User: The target is cell division protein ZapA from Synergistales.

Target sequence: MASLREVSVKIGKHTYYLRTSLDDESLQSITGLTSEIAGGIKNADQENVLLLSCLQLAWLVQKLGRALEQMLDDISDKEEQ

Starting binder: MTVLELLARIIRKLIKKLGGPSPNTKAIIIIVAIEIAARIIRERGSPDISEDELDEIVEEAPDMVEDLKREQERETLDLLRRASNQ

Predicted structure:
């Protein structure tokens, strides 16, 4: 188990401090995506930056899930092993 | 040829064509790759496809990526606008 450490994440205008045991690669992947999404939201207060970022992340998850479900349905419809 | 190998081929081609995509664009590339793979399996009955045929299908994929990015922005902004309509 990796030890907890403090890291900073900038989301929109604010910097947040978190404690995590994630390795550097995983942390960079998460913070990079988060920073890009939030940084693309202009002319909004911090509450709306967070809300829209949340919605954009949820959009990605639901779109991915629907794409995966369709692919699995197509595989199952082939009637083969 | 497996479905996973097909997905890897599509993703690799898209990352190369788009040249260092941002994290959000990489997520959308994965979604597009799954959609293309599903279409191939649905239309051909298997994940088997030649590189030439795959290159032809993948030529449209950058436009698909951009369309999904626009859709992401539009749909989430529309939701925020409705929620903030006061």
């Amino acid at each position: 188990m990796a030890s907890l450490r403090e890291v900073s994440v900038k989301i929109g205008k604010h910097t947040y401090y978190l404690r995590t045991s994630l390795d550097d690669e995983s942390l960079q992947s998460i913070t990079g995506l988060t920073s890009e999404i939030a940084g693309g939201i202009k002319n909004a207060d911090q509450e709306n930056v967070l809300l829209l970022s949340c919605l954009q992340l949820a959009w990605l998850v639901q779109k991915l899930g629907r794409a995966l479900e369709q692919m699995l349905d197509d595989i199952s419809d082939k009637e083969e092993q | 040829m497996t479905v996973l190998e097909l997905l890897a081929r599509i993703i690799r081609k898209l990352i190369k064509k788009l040249g260092g995509p941002s994290p959000n664009t990489k997520a959308i590339i994965i979604i597009v790759a799954i959609e293309i793979a599903a279409r191939i399996i649905r239309e051909r009955g298997s994940p088997d496809i030649s590189e030439d045929e795959l290159d032809e299908i993948v030529e449209e994929a950058p436009d698909m990526v951009e369309d999904l990015k626009r859709e992401q922005e539009r749909e989430t902004l529309d939701l925020l606008r409705r929620a903030s309509n006061q």

All structures and binding changes here are computational predictions, not observations.

In the first trial, what does the binder replacement Q72→Y do to the strength of the complex?

Reply: It is predicted to weaken it greatly. Q72, in binder helix 3, lies against target Q56 and W59 and hydrogen-bonds to the Q56 backbone. With tyrosine, no reliable pose emerges, so a poor fit for the ring is only an inference. The starting design remains the parent, meaning the best design so far.

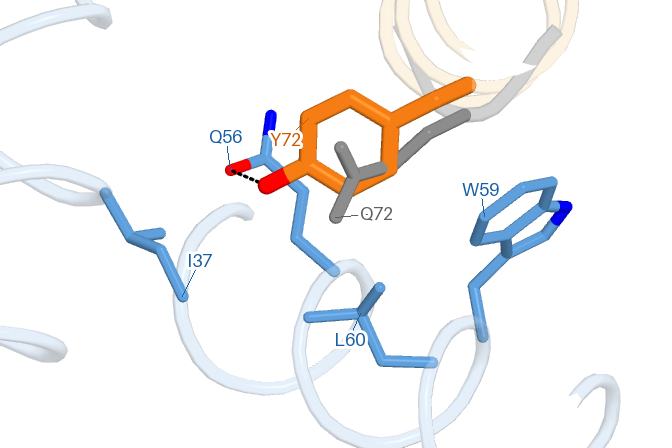
Q72→Y near target I37, Q56, W59 and L60, with the old side chain gray, the new one orange and target residues blue. Each close-up shows one of several predicted models, with close polar atoms joined by dashes; some don't hold up in repeat predictions, and the text doesn't count them.

User: Is binding impaired by A27→I?

Reply: Not at all; predicted binding is enhanced. In helix 2, alanine touches only target L60, whereas isoleucine also reaches L33, probably filling the hydrophobic space between the two leucines. Binder I28 and Q72 gain contact with L60 too. This variant becomes the parent.

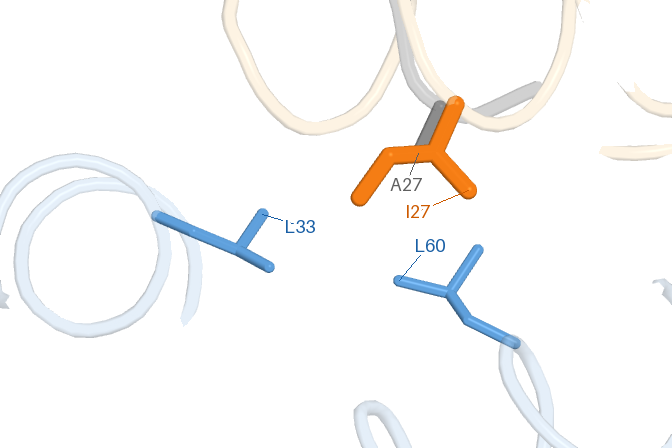
A27→I beside target L33 and L60.

User: Would you label T76→Y a gain, a loss or neutral for binding?

Reply: A predicted loss, so the parent stays. T76 in helix 3 nestles against target L55, Q56 and W59. Tyrosine instead meets target I41 and hydrogen-bonds to the K42 backbone, suggesting that the ring is too large for threonine's site.

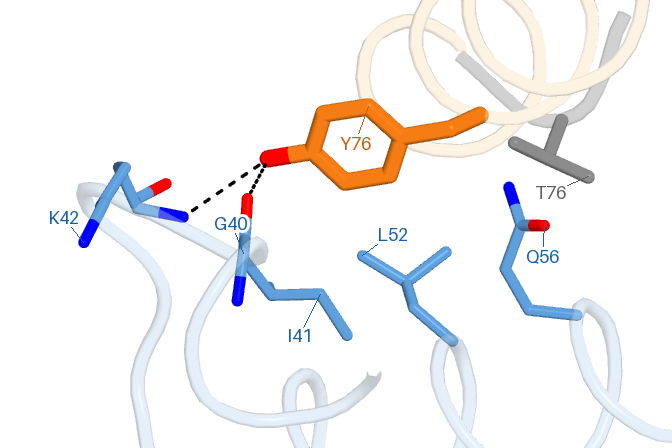
T76→Y near target I41, K42 and Q56, with the old binder laid onto the new pose.

User: Is there any binding benefit from R42→H with Q72→N?

Reply: None; the pair is a predicted liability and is dropped. In helix 2, histidine trades arginine's salt bridge to target D74 for a hydrogen bond and packing. The shorter N72 still touches target Q56 and W59 but loses L60 and the bond to the Q56 backbone. Either change could be responsible.

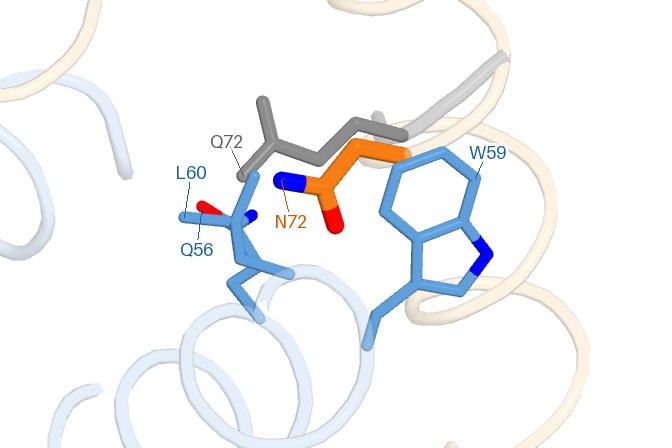
Q72→N beside target Q56, W59 and L60.

User: Does the variant with S22→G and T76→I bind more tightly than the parent?

Reply: No, far less tightly in the prediction. Glycine removes the hydrogen bond from the binder's loop to target E36. I76 keeps threonine's packing partners, but binder Q72 loses its bond to the target backbone. The lost polar contacts or a looser loop may explain the drop.

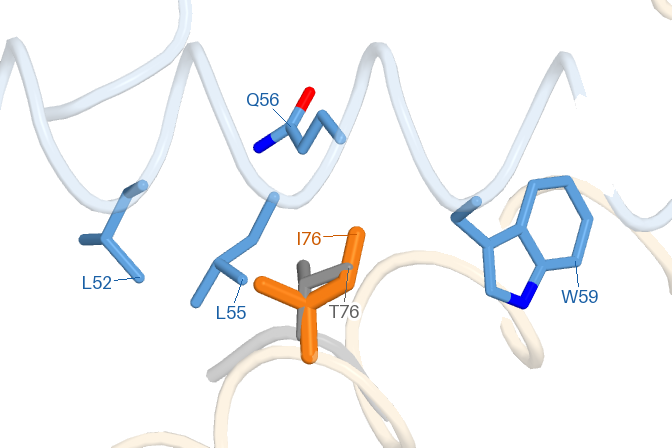
T76→I among target L52, L55, Q56 and W59.

User: Do V3→N and T76→K cost us anything in binding?

Reply: No, predicted binding holds about level, and the parent stays. In helix 1, N3 keeps target I75 but loses M71. K76 leaves target L55 and W59, stays against Q56 and hydrogen-bonds to the G40 backbone, which may offset the lost packing.

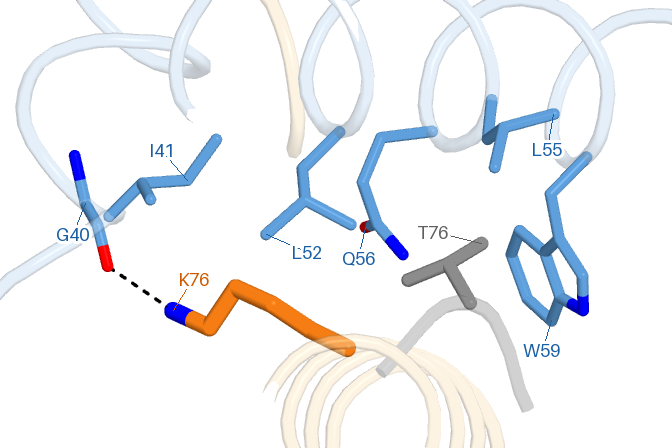
T76→K near target G40, L55, Q56 and W59.

User: What do V3→D and L68→W do to the strength of the complex?

Reply: They weaken it sharply in the model. In the parent, V3 touches target M71 and I75, while L68 in helix 3 rests on target W59. The variant has no dependable pose to interpret, though a charge beside hydrophobic residues and an oversized ring are both plausible problems.

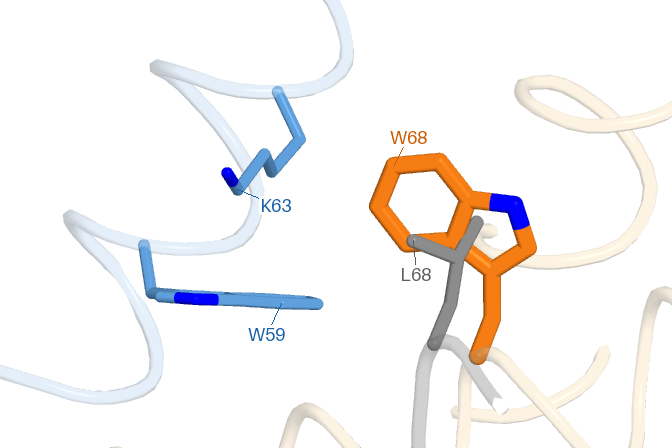
Binder L68→W beside target W59 and K63.

User: Is binding impaired by I27→A with L80→V?

Reply: Yes, it is predicted to be impaired. Returning to alanine gives up target L33, undoing the earlier gain. In helix 3, V80 keeps target L51 and exchanges N48 for L52. The reversal is the likely cause, though valine's own effect is not isolated.

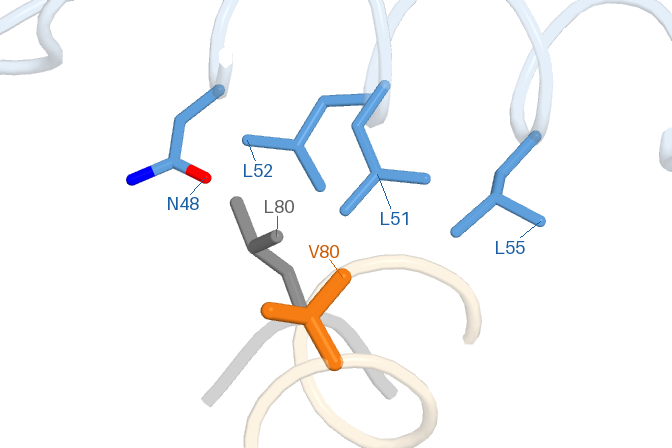
L80→V near target N48, L51, L52 and L55.

User: Is I31→T with E35→R a gain, a loss or neutral?

Reply: A computed loss. I31 in helix 2 lies against target K63 and L64, and the smaller, polar threonine keeps only K63. Binder E35 hardly reaches target A67, while arginine puts a positive charge near K63. Lost packing and repulsion may both contribute.

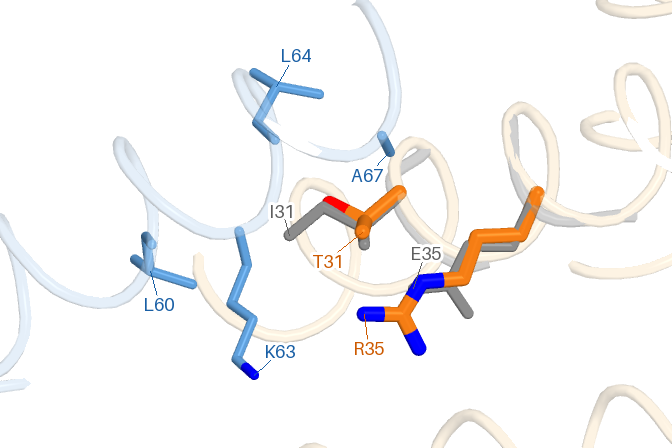
I31→T and E35→R near target K63, L64 and A67.

User: Does L77→M bring any binding benefit?

Reply: No benefit and no harm are predicted, so leucine stays. L77 in helix 3 only grazes target L52. Methionine settles against it, but binder Q72 loses contact with target L60, and the added packing apparently brings no net advantage.

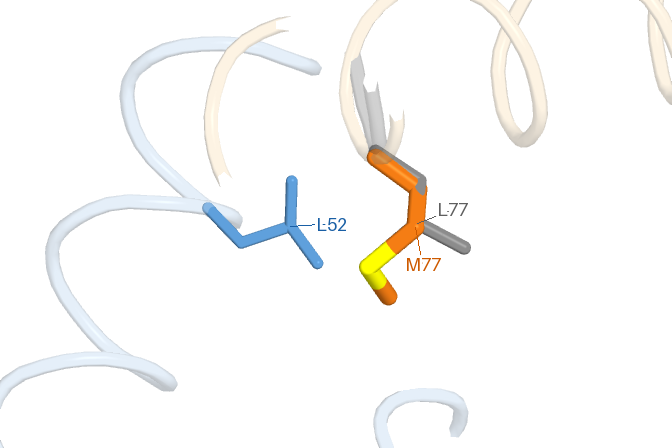
L77→M beside target L52.

User: With P23→V and T76→Y, is binding tighter than the parent's?

Reply: No, it is modelled as much weaker. V23, at the start of helix 2, keeps target L33 and adds a backbone hydrogen bond to target E36. Y76 shifts toward target G40 and I41, leaving L55 and W59, and binder L68 also loses W59. Tyrosine already hurts alone, and removing a rigid proline may compound that.

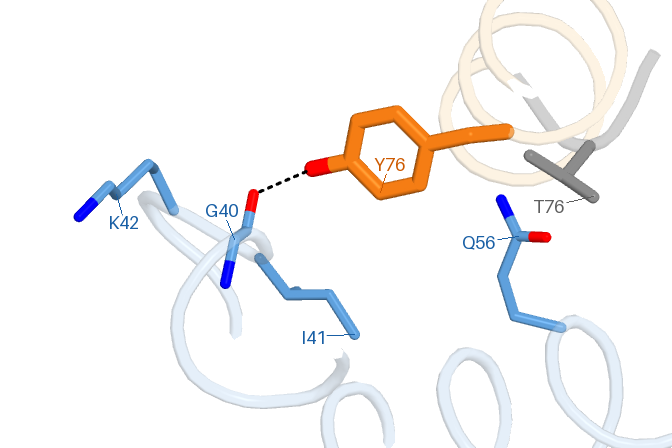
T76→Y near target G40, I41 and Q56, with the old binder laid onto the new pose.

User: Do Q72→F and E73→R cost us any binding?

Reply: Yes, a large loss is predicted. Phenylalanine cannot make glutamine's side-chain hydrogen bond to the target Q56 backbone, while neighboring binder E73 has little contact with Q56 to lose. That casts suspicion on position 72, but the pose is too uncertain to show new contacts.

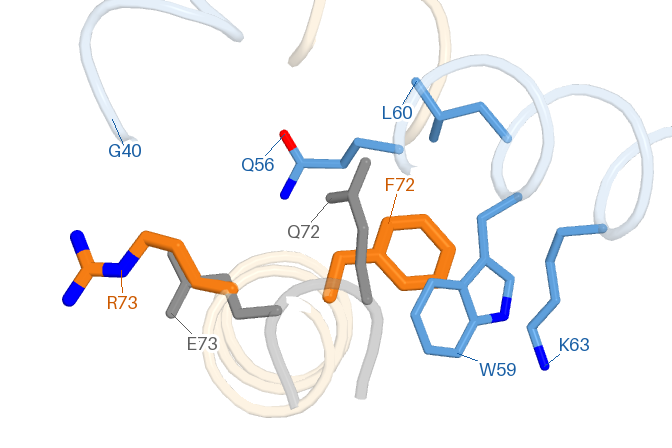
Q72→F and E73→R near target Q56, W59 and L60.

User: How do A38→Y and Q72→L affect the strength of the complex?

Reply: They are expected to weaken it severely, and the binder cannot be placed reliably. A38 in helix 2 sits against target M71, where tyrosine may be too bulky. Leucine at 72 lacks the amide that bonds to the target backbone. Neither explanation is isolated here.

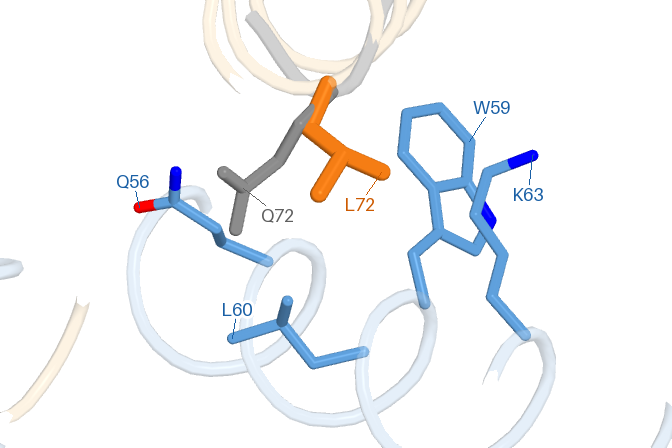
Q72→L near target Q56, W59, L60 and K63.

User: Is binding impaired by A38→S with L77→Y?

Reply: No, it is enhanced in the prediction, and both replacements enter the parent. Serine keeps target M71 and adds a hydrogen bond to D74, supplying a polar partner with little extra bulk. Y77 leans on target L52, and binder T76 gains a hydrogen bond to target Q56. The credit belongs to the pair.

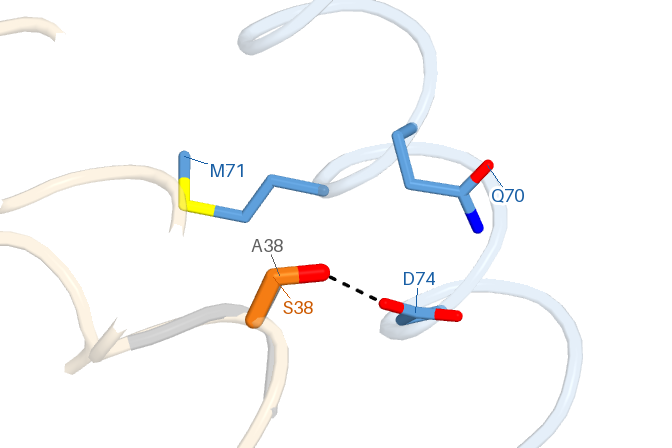
A38→S beside target Q70, M71 and D74.

User: How would you label I27→V with Q72→Y: gain, loss or neutral?

Reply: A large predicted loss. Valine no longer reaches target L33. Y72 keeps glutamine's packing partners and hydrogen-bonds to target Q56, but no longer to its backbone. Given tyrosine's earlier result alone, that particular bond or glutamine's slimmer shape seems to matter.

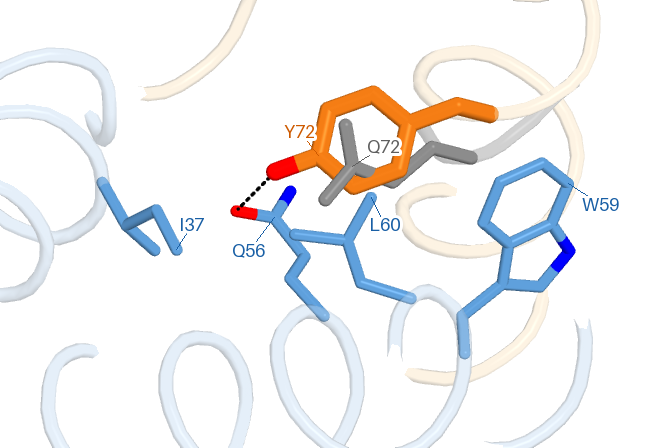
Q72→Y among target I37, Q56, W59 and L60.

User: Any binding benefit from V3→I with R42→M?

Reply: None; they are a liability in the model. I3 keeps valine's contacts with target M71 and I75. M42 still touches target D74 but, being uncharged, forfeits the salt bridge, a plausible cause. Binder I41 also loses contact with D74 and I75.

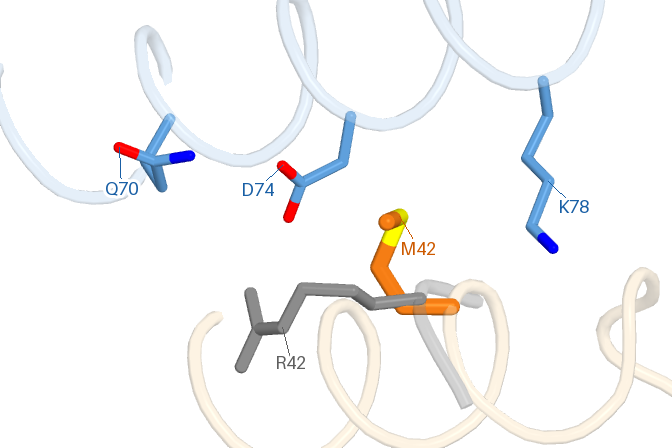
R42→M near target Q70, D74 and K78.

User: Does the variant with N24→L and I27→V bind more tightly than the parent?

Reply: No, about as tightly by prediction, so neither is kept. V27 again loses target L33, but L24, early in helix 2, now lies against target L33, E36 and L60 while retaining its backbone hydrogen bond to E36. One hydrophobic side chain may be covering for the other.

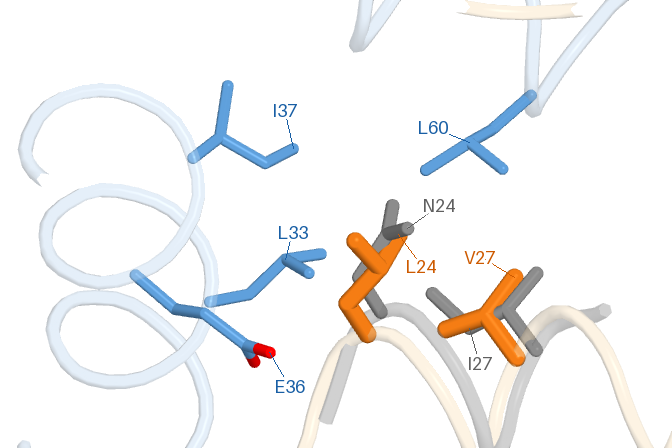
N24→L and I27→V near target L33, E36, I37 and L60.

User: Do N24→V and G45→I cost us anything in binding?

Reply: No, predicted binding improves, and this becomes the parent. V24 keeps the backbone hydrogen bond to target E36 and adds packing against E36 and I37. Loop position 45 only skims target K78 before and after, though binder R44 gains a backbone hydrogen bond to K78. Valine's packing is a tempting explanation, but either replacement could contribute.

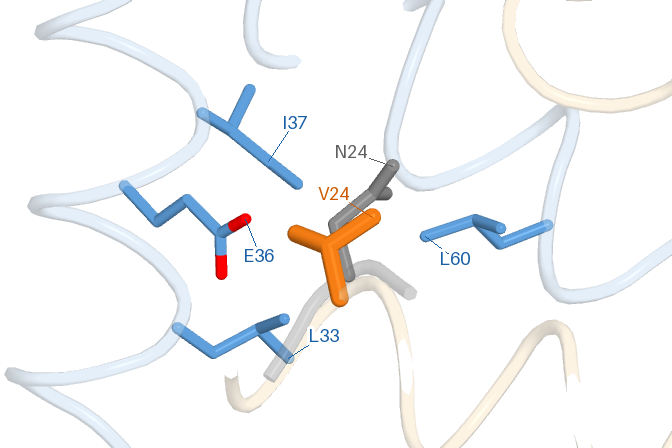
N24→V near target L33, E36, I37 and L60.

User: What do I34→F and T76→Y do to the strength of the complex?

Reply: They are predicted to weaken it, so the parent stands. In helix 2, F34 touches target A67, L68 and M71, just as isoleucine does. Y76 picks up target I41 and L52 but loses L55, W59 and the hydrogen bond to Q56. This echoes tyrosine's loss alone and leaves phenylalanine's effect unresolved.

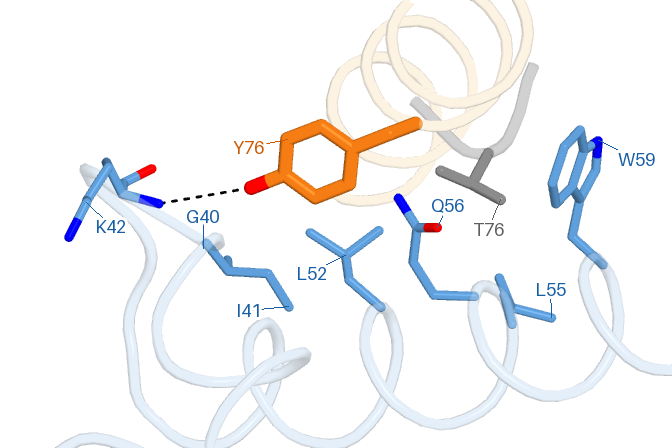
T76→Y among target I41, L52, L55, Q56 and W59.

User: Which design is best overall?

Reply: The one carrying N24→V, A27→I, A38→S, G45→I and L77→Y, which is predicted to bind far better than the start.

Its sequence: MTVLELLARIIRKLIKKLGGPSPVTKIIIIIVAIEIASRIIRERISPDISEDELDEIVEEAPDMVEDLKREQERETYDLLRRASNQ

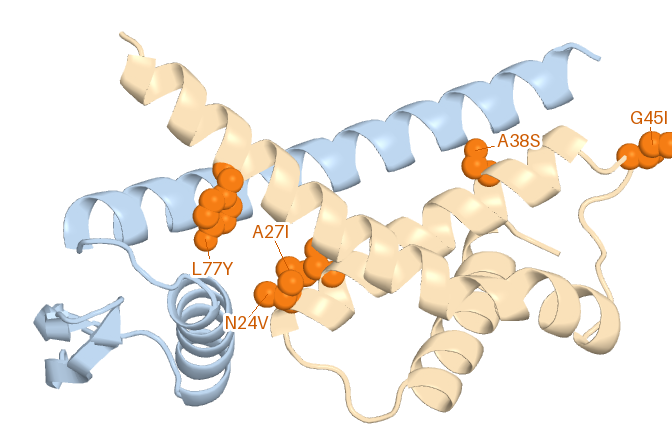
The final complex, with the target pale blue, the binder pale orange and side chains that differ from the start as orange spheres.

User: What does this target want from a binder?

Reply: The predictions favor aliphatic side chains along binder helix 2: V24 against target I37, I27 between L33 and L60, I31 on L64, and I34 on A67, L68 and M71. Polar contacts flank this strip, with binder S22 bonding to target E36, and a small S38 and positive R42 engaging target D74.

On helix 3, they favor Q72 bonding to the target Q56 backbone, a compact T76 beside target L55 and W59, and hydrophobic surface from Y77 and L80 around target L52.

They argue against replacing binder Q72, since every variant doing so fares worse, and against tyrosine at 76, although lysine there is tolerated alongside N3. Shrinking I27 looks unfavorable unless another residue covers target L33. With less certainty, because the evidence comes from paired replacements, they also discourage removing R42's charge, losing S22's hydrogen bond or placing a positive charge near target K63.